Target, an NlpC/P60 domain-containing protein from Bacteroidota: MKHGICLQSIVAIREKPSEKSEMTNQMLFGDLFFVNEILGEWYLINTVDDSYFGWVNSLQLHLFSEEEFRKYTADDRVYSLTDSALSTSFDKTISFRFTLGSRLPFYENESFKIGDKLYNYKGKFIEKKSDIKLIDISKKYLGSPYLWGGRSIFGIDCSGLVQMSFKLKGKFLPRDASMQVKLGKTINFIEEAQEEDLAFFENEEGKITHVGILLDNKRVIHASGEVKIDDIDHNGIFNKSQNKYTHKLRIIKRIE

Starting design, a 63-residue minibinder: LSFSGAKQIKSELVDDRYLRNLWRLKDGSWLLTVYDFKEGIQEMYVADPEDEEDNLPLRKIKQ

The two are predicted to dock like this:
């Protein structure tokens, strides 16, 4: 089985092996994956952090040996906290671009390593034992545009915002809201909800279609059009400019 | 056995180490993937389409 790492800033993961197929997820710089199937130039990958299956053009992938791959998985997670970065190798032969929440392998002394080369990174970062609050991570995405299947500050969906917020705090959640709703314990009343609780919303068929992160029992951060903070009550999210409820509250979950 | 189009059914992180994901494949088969973050190893297990989710007789497979 082949193994690899994402070395581009953002790579689309697609439902079918075609450039015209729906983008269902993304990898960011430093994300690790397995290759499960090959169809021409398209690889069906499985992402390490959320175990997501999807098709990627192999021209966007970097493969390495199982032995090399294990070193990357064993390395403690360090993530960039800058909106975007350009890091150049010390020998000045290779540069990488990456975004908020990208993984920096073997990070120490203001540098990270890919293969046998070191790269400068002097920006802010987060590691396992950070005292940065989850909701302060979520707020770094404020104003990011909504993008179906997206996971970056330049385009993100509702469950992607939740996933990235927890990931940077060292907790790996499933990609889709319909799976995220199955985690944690149920909070029966919004009056009992706390910061970091997840609010899930349903469509007219009762299916989970949206998720946000509670700042308290009255406010939610979520991606809808853009990442924003809206009012919430037991009915759901109320949009003041439209003077109406836009999302119907179904269930509140507390992770951990 | 193709993993294309697999539908995720359950996900669980055990002991902050093992990421267990249960999938329903297009042919109706069950697939359990278990990733060990410490060892960097993924194991895969399958069950037949007619088997019940709550008591799957999982068989390990080679990737």
């Amino acid at each position: 089985m082949k193994h690899g790492i994402c070395l581009q800033s953002i790579v689309a993961i697609r439902e079918k092996p075609s450039e015209k197929s729906e983008m269902t997820n993304q990898m960011l710089f430093g994300d690790l994956f397995f290759v499960n199937e090959i169809l021409g130039e398209w690889y069906l990958i499985n992402t390490v952090d959320d175990s997501y299956f999807g098709w990627v053009n192999s021209l966007q992938l970097h493969l390495f040996s199982e032995e090399e791959f294990r070193k990357y998985t064993a390395d403690d997670r360090v993530y960039s906290l800058t909106d975007s970065a350009l890091s150049t190798s010390f020998d000045k032969t290779i540069s990488f671009r990456f975004t908020l929440g990208s993984r920096l392998p073997f990070y120490e002394n203001e540098s990270f390593k890919i293969g046998d080369k070191l790269y400068n990174y002097k920006g802010k970062f987060i590691e396992k034992k950070s005292d940065i609050k989850l909701i302060d991570i979520s707020k770094k995405y404020l104003g990011s545009p909504y993008l179906w299947g997206g996971r970056s500050i330049f385009g993100i969906d509702c469950s992607g915002l939740v996933q990235m917020s927890f990931k940077l705090k060292g907790k790996f959640l499933p990609r889709d809201a319909s799976m995220q709703v199955k985690l944690g314990k149920t909070i029966n009343f919004i009056e009992e909800a706390q910061e970091e609780d997840l609010a899930f919303f349903e469509n007219e068929e009762g299916k989970i279609t949206h998720v946000g992160i509670l700042l308290d029992n009255k406010r939610v951060i979520h991606a809808s059009g853009e990442v924003k903070i809206d009012d919430i009550d037991h009915n759901g999210i109320f949009n003041k400019s439209q003077n109406k409820y836009t999302h119907k509250l179904r269930i509140i979950k507390r992770i951990e | 056995l193709s993993f294309s189009g697999a539908k995720q059914i359950k996900s669980e992180l055990v002991d902050d180490r093992y990421l267990r994901n249960l999938w329903r494949l297009k042919d109706g088969s069950w697939l359990l993937t278990v990733y060990d973050f410490k060892e960097g190893i993924q194991e895969m297990y399958v069950a037949d389409p007619e088997d019940e989710e709550d008591n799957l007789p999982l068989r390990k497979i080679k990737q």

The site spans target strands carrying F34, E37, F53 and W55, the stretch from V48 to S51, and a patch around F172 and M179. The binder meets it with its strands and loops. All structures and outcomes here are computed predictions, not measurements, and real binding may differ. Each round edits the template, meaning the best design so far.

## Round 1: S4K

Problem: What happens with S4K, in the binder's opening loop?

Solution: The calculation disfavors it. Serine lies against target W55 and hydrogen-bonds to it, whereas the lysine variant cannot be placed reliably. A long, charged side chain may not fit here.

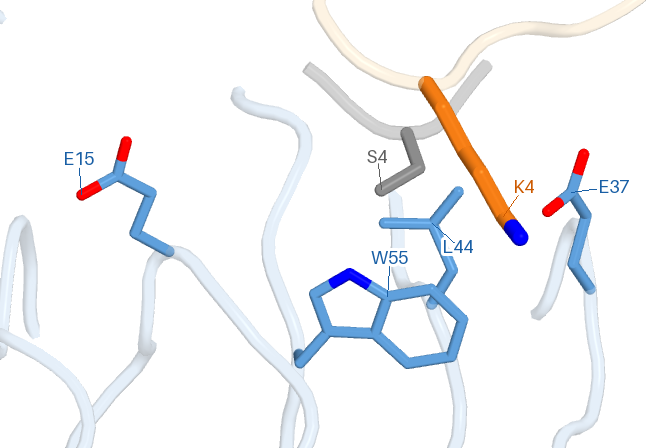
S4K near target E15, E37, L44 and W55, with the old side chain gray, the new one orange and target residues blue. Throughout, dashed lines are the polar contacts of just the one model drawn; only those that persist from model to model count as bonds in the text.

## Round 2: L1Y

Problem: How does L1Y fare at the binder's N-terminus?

Solution: The calculation is indifferent, so leucine stays. Both side chains only graze target E37, and the ring adds no contact.

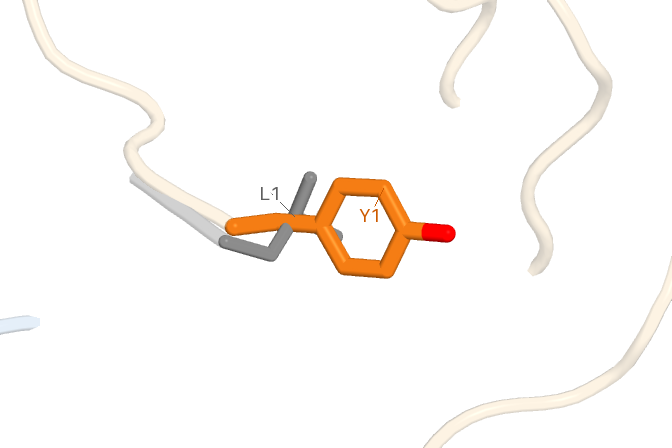
L1Y, with no target residue close enough to draw.

## Round 3: Q8W

Problem: What does Q8W do in the first strand?

Solution: It is disfavored. Glutamine rests against target M179, but with tryptophan the binder's placement becomes uncertain, perhaps because the rigid rings need too much room.

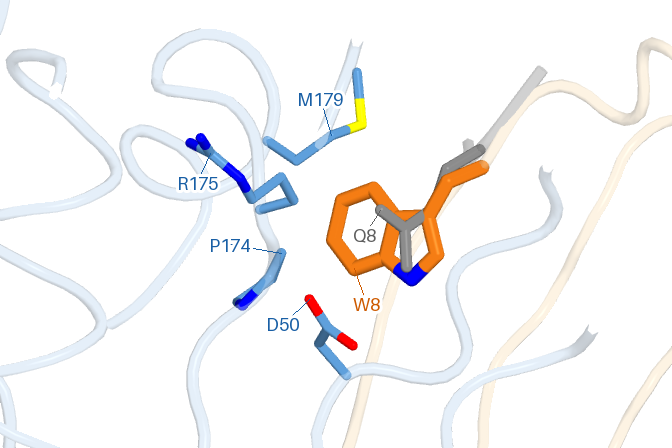
Q8W with target D50, P174, R175 and M179.

## Round 4: F37I

Problem: Does F37I, in a binder loop, make a difference?

Solution: It is neither favored nor disfavored, and phenylalanine remains. Isoleucine loses target V48 but keeps F172, suggesting that a smaller hydrophobic group suffices.

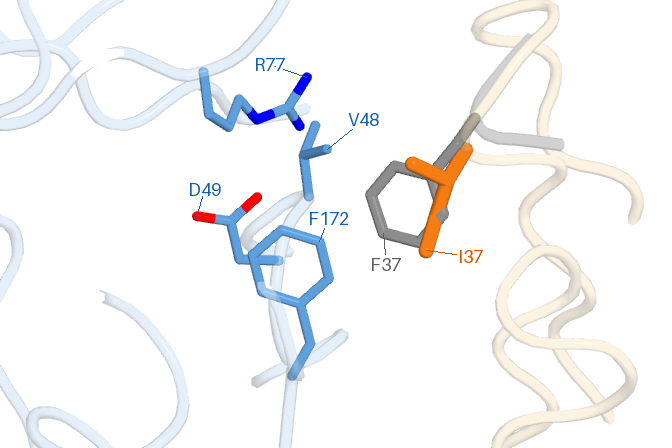
F37I with target V48, D49, R77 and F172.

## Round 5: W23Y

Problem: What follows from W23Y in the second strand?

Solution: The calculation strongly favors it, and Y23 enters the template. Tryptophan leans on target S51 and F53. Tyrosine keeps the F53 contact and hydrogen-bonds to the S51 backbone, so its ring and hydroxyl seem to suit this partly aromatic, partly polar spot.

Elsewhere, binder Y35 gains a hydrogen bond to target T73, and binder Q63 gains one to the target N36 backbone. Binder T33 loses its bond to target S51.

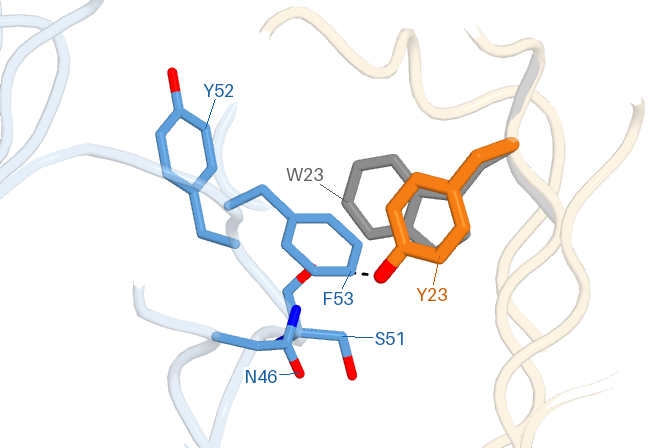
W23Y with target N46, S51, Y52 and F53.

## Round 6: S4M

Problem: How does the opening loop respond to S4M?

Solution: This edit is strongly disfavored. Replacing the serine that bonds to target W55 again leaves no dependable pose. Methionine is uncharged, so length or the missing hydroxyl more plausibly explains both this result and lysine's.

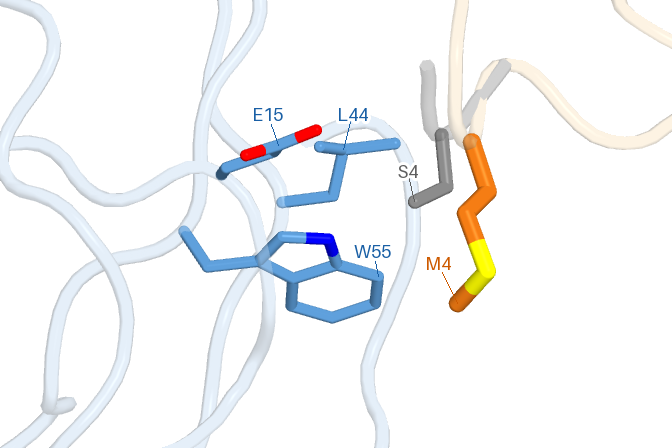
S4M with target E15, L44 and W55.

## Round 7: L13E

Problem: What is the effect of L13E in the first strand?

Solution: The result is about level, and leucine stays. Neither residue holds a steady target contact. Binder E39 gains a salt bridge to target R70, possibly offset as binder I41 leaves R70 and binder Y35 loses its bond to target T73.

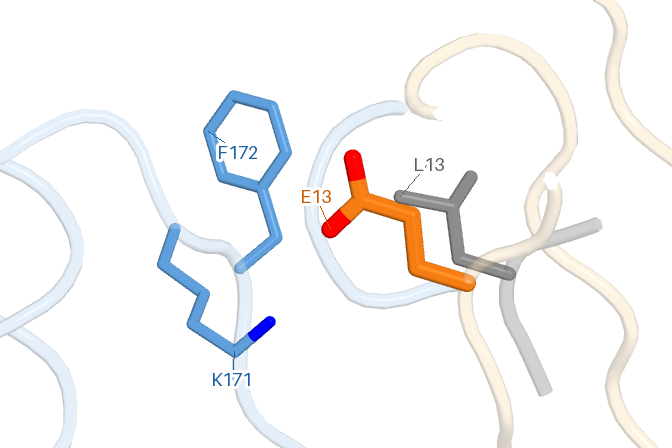
L13E with target K171 and F172.

## Round 8: S2H

Problem: How does S2H fare in the opening loop?

Solution: It is strongly disfavored by the calculation. Histidine keeps serine's hydrogen bond to target E37, but binder Y35 and Q63 lose theirs to target T73 and N36. The larger residue may shift how the binder sits.

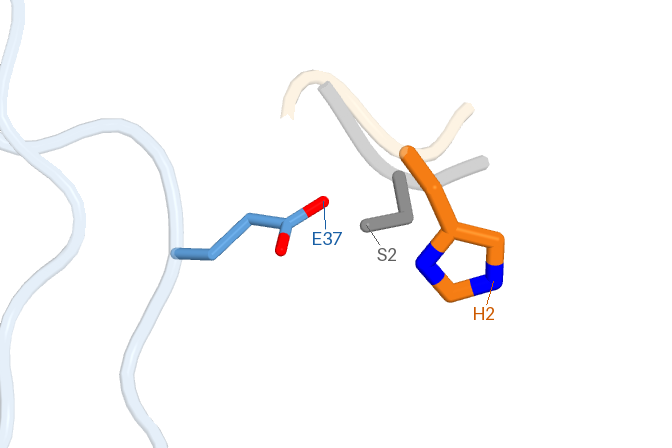
S2H with target E37.

## Round 9: F3W

Problem: What comes of F3W in the same loop?

Solution: The calculation strongly disfavors it. Both rings touch target N36 and F53, and binder F37 gains contact with target V48, so the contacts do not explain the result.

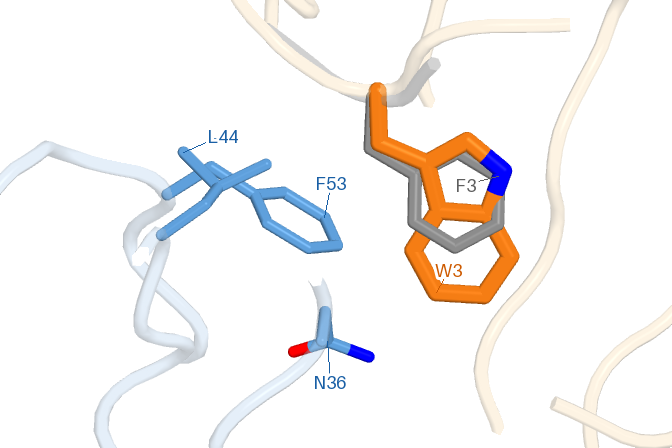
F3W with target N36, L44 and F53.

## Round 10: N21H

Problem: What does N21H do in the second strand?

Solution: Histidine is strongly disfavored. It still touches target S51 but lacks asparagine's hydrogen bond to it, and binder Y35 loses its bond to target T73. The small amide probably meets the serine at a better angle.

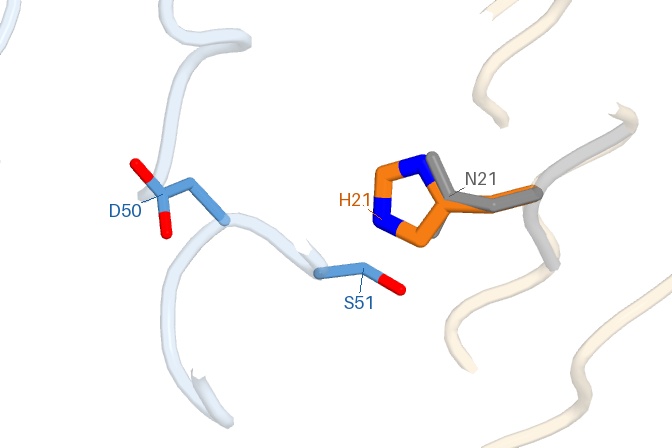
N21H with target D50 and S51.

## Round 11: I41T

Problem: Does I41T, in the fourth strand, make a difference?

Solution: The calculation has no clear preference, so isoleucine remains. It lies against target R70, which threonine only brushes, suggesting that this contact contributes little.

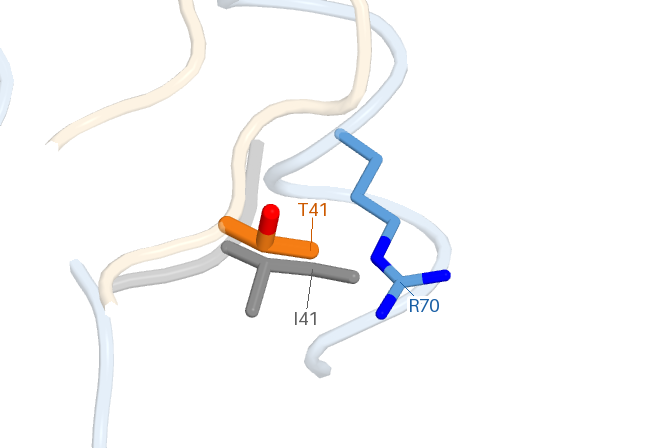
I41T with target R70.

## Round 12: L19R

Problem: How does the second strand respond to L19R?

Solution: The edit is favored and joins the template. Leucine only skims target V48, D49 and S51. Arginine hydrogen-bonds to S51 and to the backbone of V48 and D49, apparently satisfying polar groups that a hydrocarbon cannot.

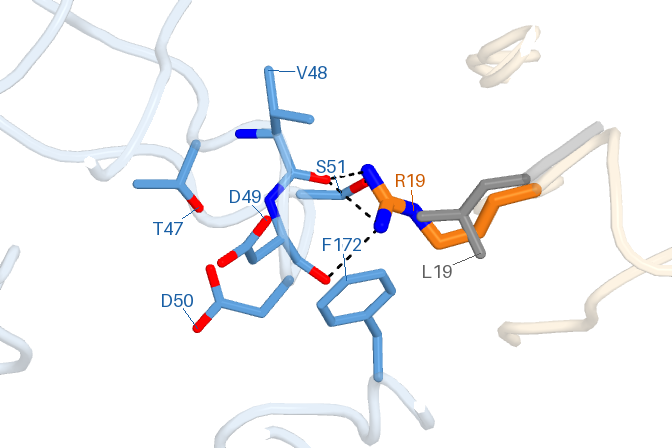
L19R with target V48, D49, D50 and S51.

## Round 13: S11M

Problem: What happens with S11M in the first strand?

Solution: The calculation favors it, and M11 is carried forward. Serine scarcely reaches target P174, M179 and L183, while methionine settles against target D50 and P174. Its flexible, nonpolar chain likely fills space that serine leaves open.

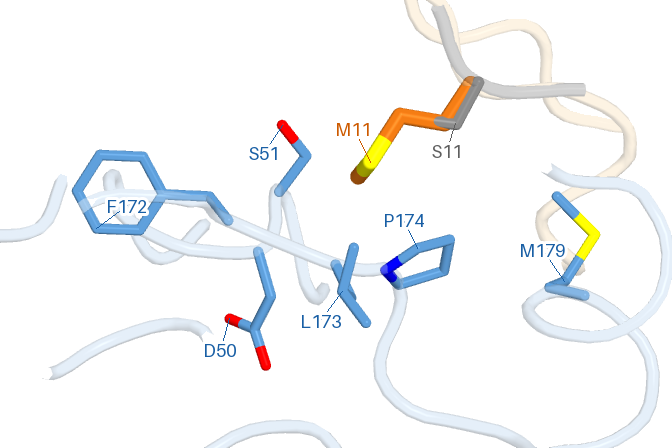
S11M with target D50, F172, P174 and M179.

## Round 14: R19I

Problem: What follows from R19I in the second strand?

Solution: It is strongly disfavored. Isoleucine trades the hydrogen bonds to target V48, D49 and S51 for contact with target F172. Binder M11, Y35 and F37 also gain packing, but this apparently cannot replace those bonds.

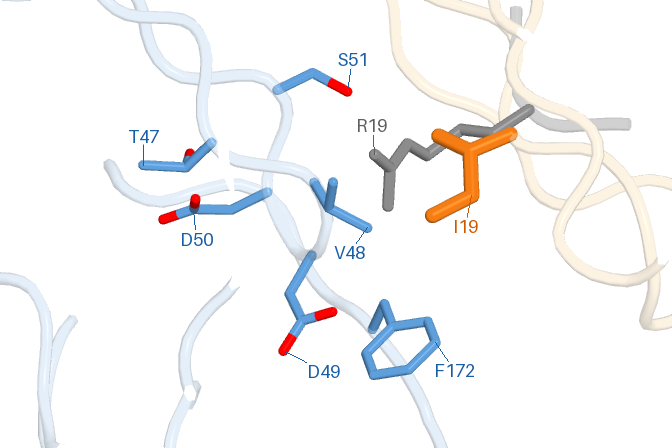
R19I with target V48, D49, S51 and F172.

## Round 15: Y35V

Problem: How does Y35V fare in the third strand?

Solution: The outcome is essentially unchanged, and tyrosine stays. Valine keeps target F34 but loses V48. Binder F37 may compensate, since it now touches V48 and its backbone hydrogen-bonds to target T73 and A74.

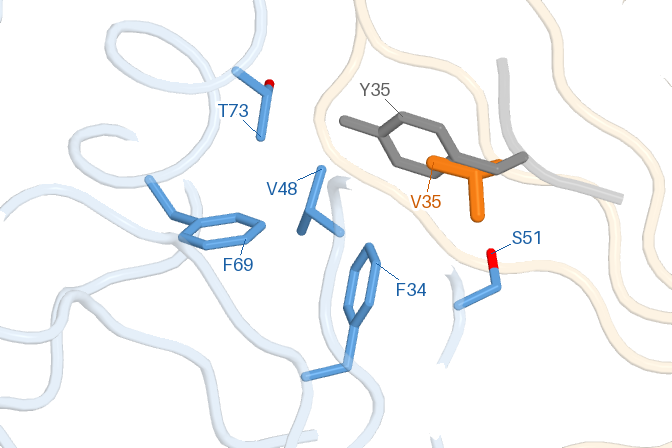
Y35V with target F34, V48, F69 and T73.

## Round 16: L13E

Problem: What does L13E do now that the template carries M11 and R19?

Solution: It is again neutral and is not kept. Leucine has no steady target contact, glutamate just grazes target F172, and binder M11 loses contact with target D50.

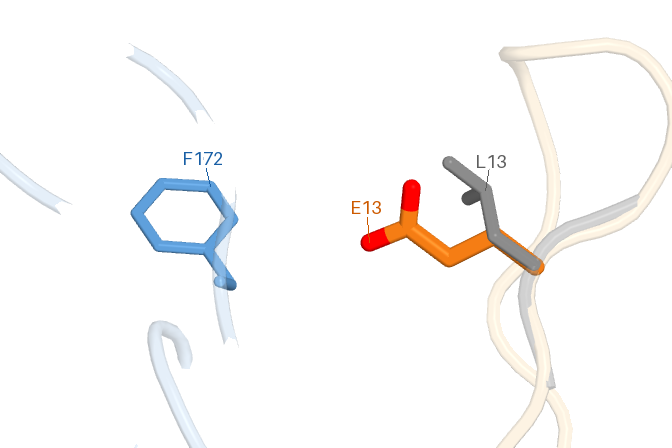
L13E with target F172.

## Round 17: Q63D

Problem: What is the effect of Q63D at the binder's C-terminus?

Solution: The calculation favors neither version, so glutamine remains. Both residues touch target M1. Aspartate adds a hydrogen bond to its backbone, and binder Q42 gains one to target N46, so extra bonds do not always improve a prediction.

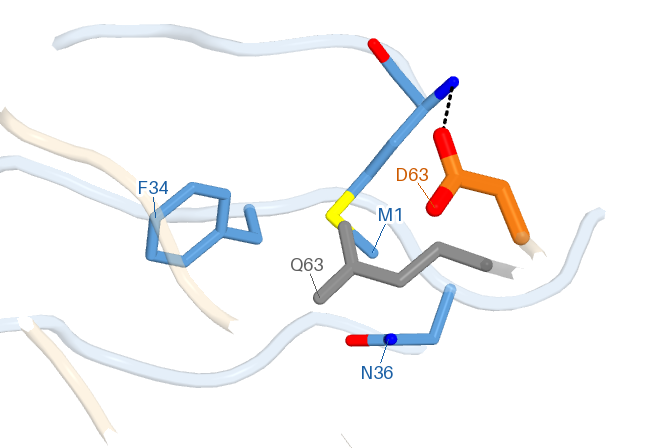
Q63D with target M1, F34 and N36.

## Round 18: R19Q

Problem: What comes of R19Q in the second strand?

Solution: It roughly ties with the template, which keeps arginine. Glutamine also hydrogen-bonds to target V48, D49 and S51, suggesting that these bonds matter more than positive charge. Binder M11 gains contact with target F172, and binder Q42 bonds to target N46.

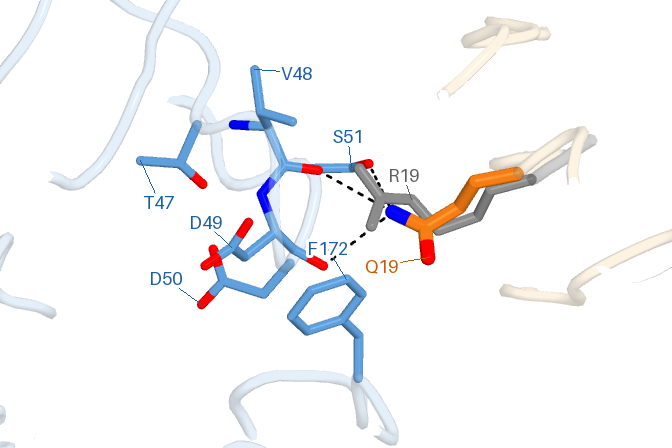
R19Q with target V48, D49, S51 and F172.

## What this target wants

The best design carries W23Y, L19R and S11M, and the calculation strongly favors it over the start: LSFSGAKQIKMELVDDRYRRNLYRLKDGSWLLTVYDFKEGIQEMYVADPEDEEDNLPLRKIKQ

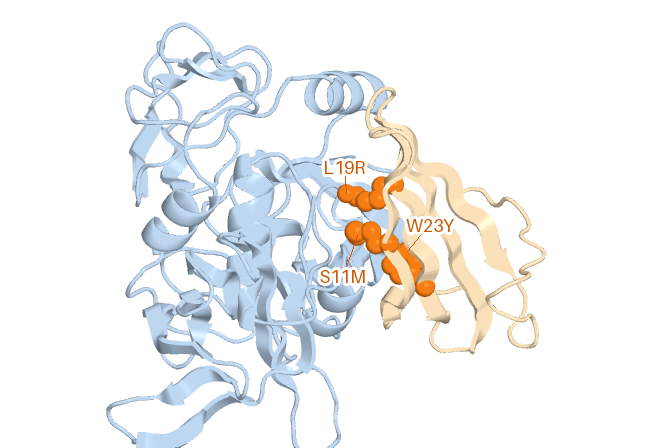
The whole final complex, with the target pale blue, the binder pale orange and the side chains changed by S11M, L19R and W23Y as orange spheres.

The predictions favor a binder that hydrogen-bonds to the target's V48 to S51 stretch from its second strand. That means a long polar donor such as arginine or glutamine at position 19, asparagine at 21, and tyrosine at 23, whose ring also meets target F53. In the first strand, they favor methionine at 11 against target D50 and P174, and glutamine over tryptophan at 8, beside target M179.

In the opening loop, the predictions prefer binder S2, F3 and S4, facing target E37, F53 and W55 respectively. Binder positions 1, 13, 35, 37, 41 and 63 tolerate the edits tried. For the best predicted binding, avoid larger side chains at positions 2 to 4, tryptophan at 8, histidine at 21 and a purely hydrophobic residue at 19.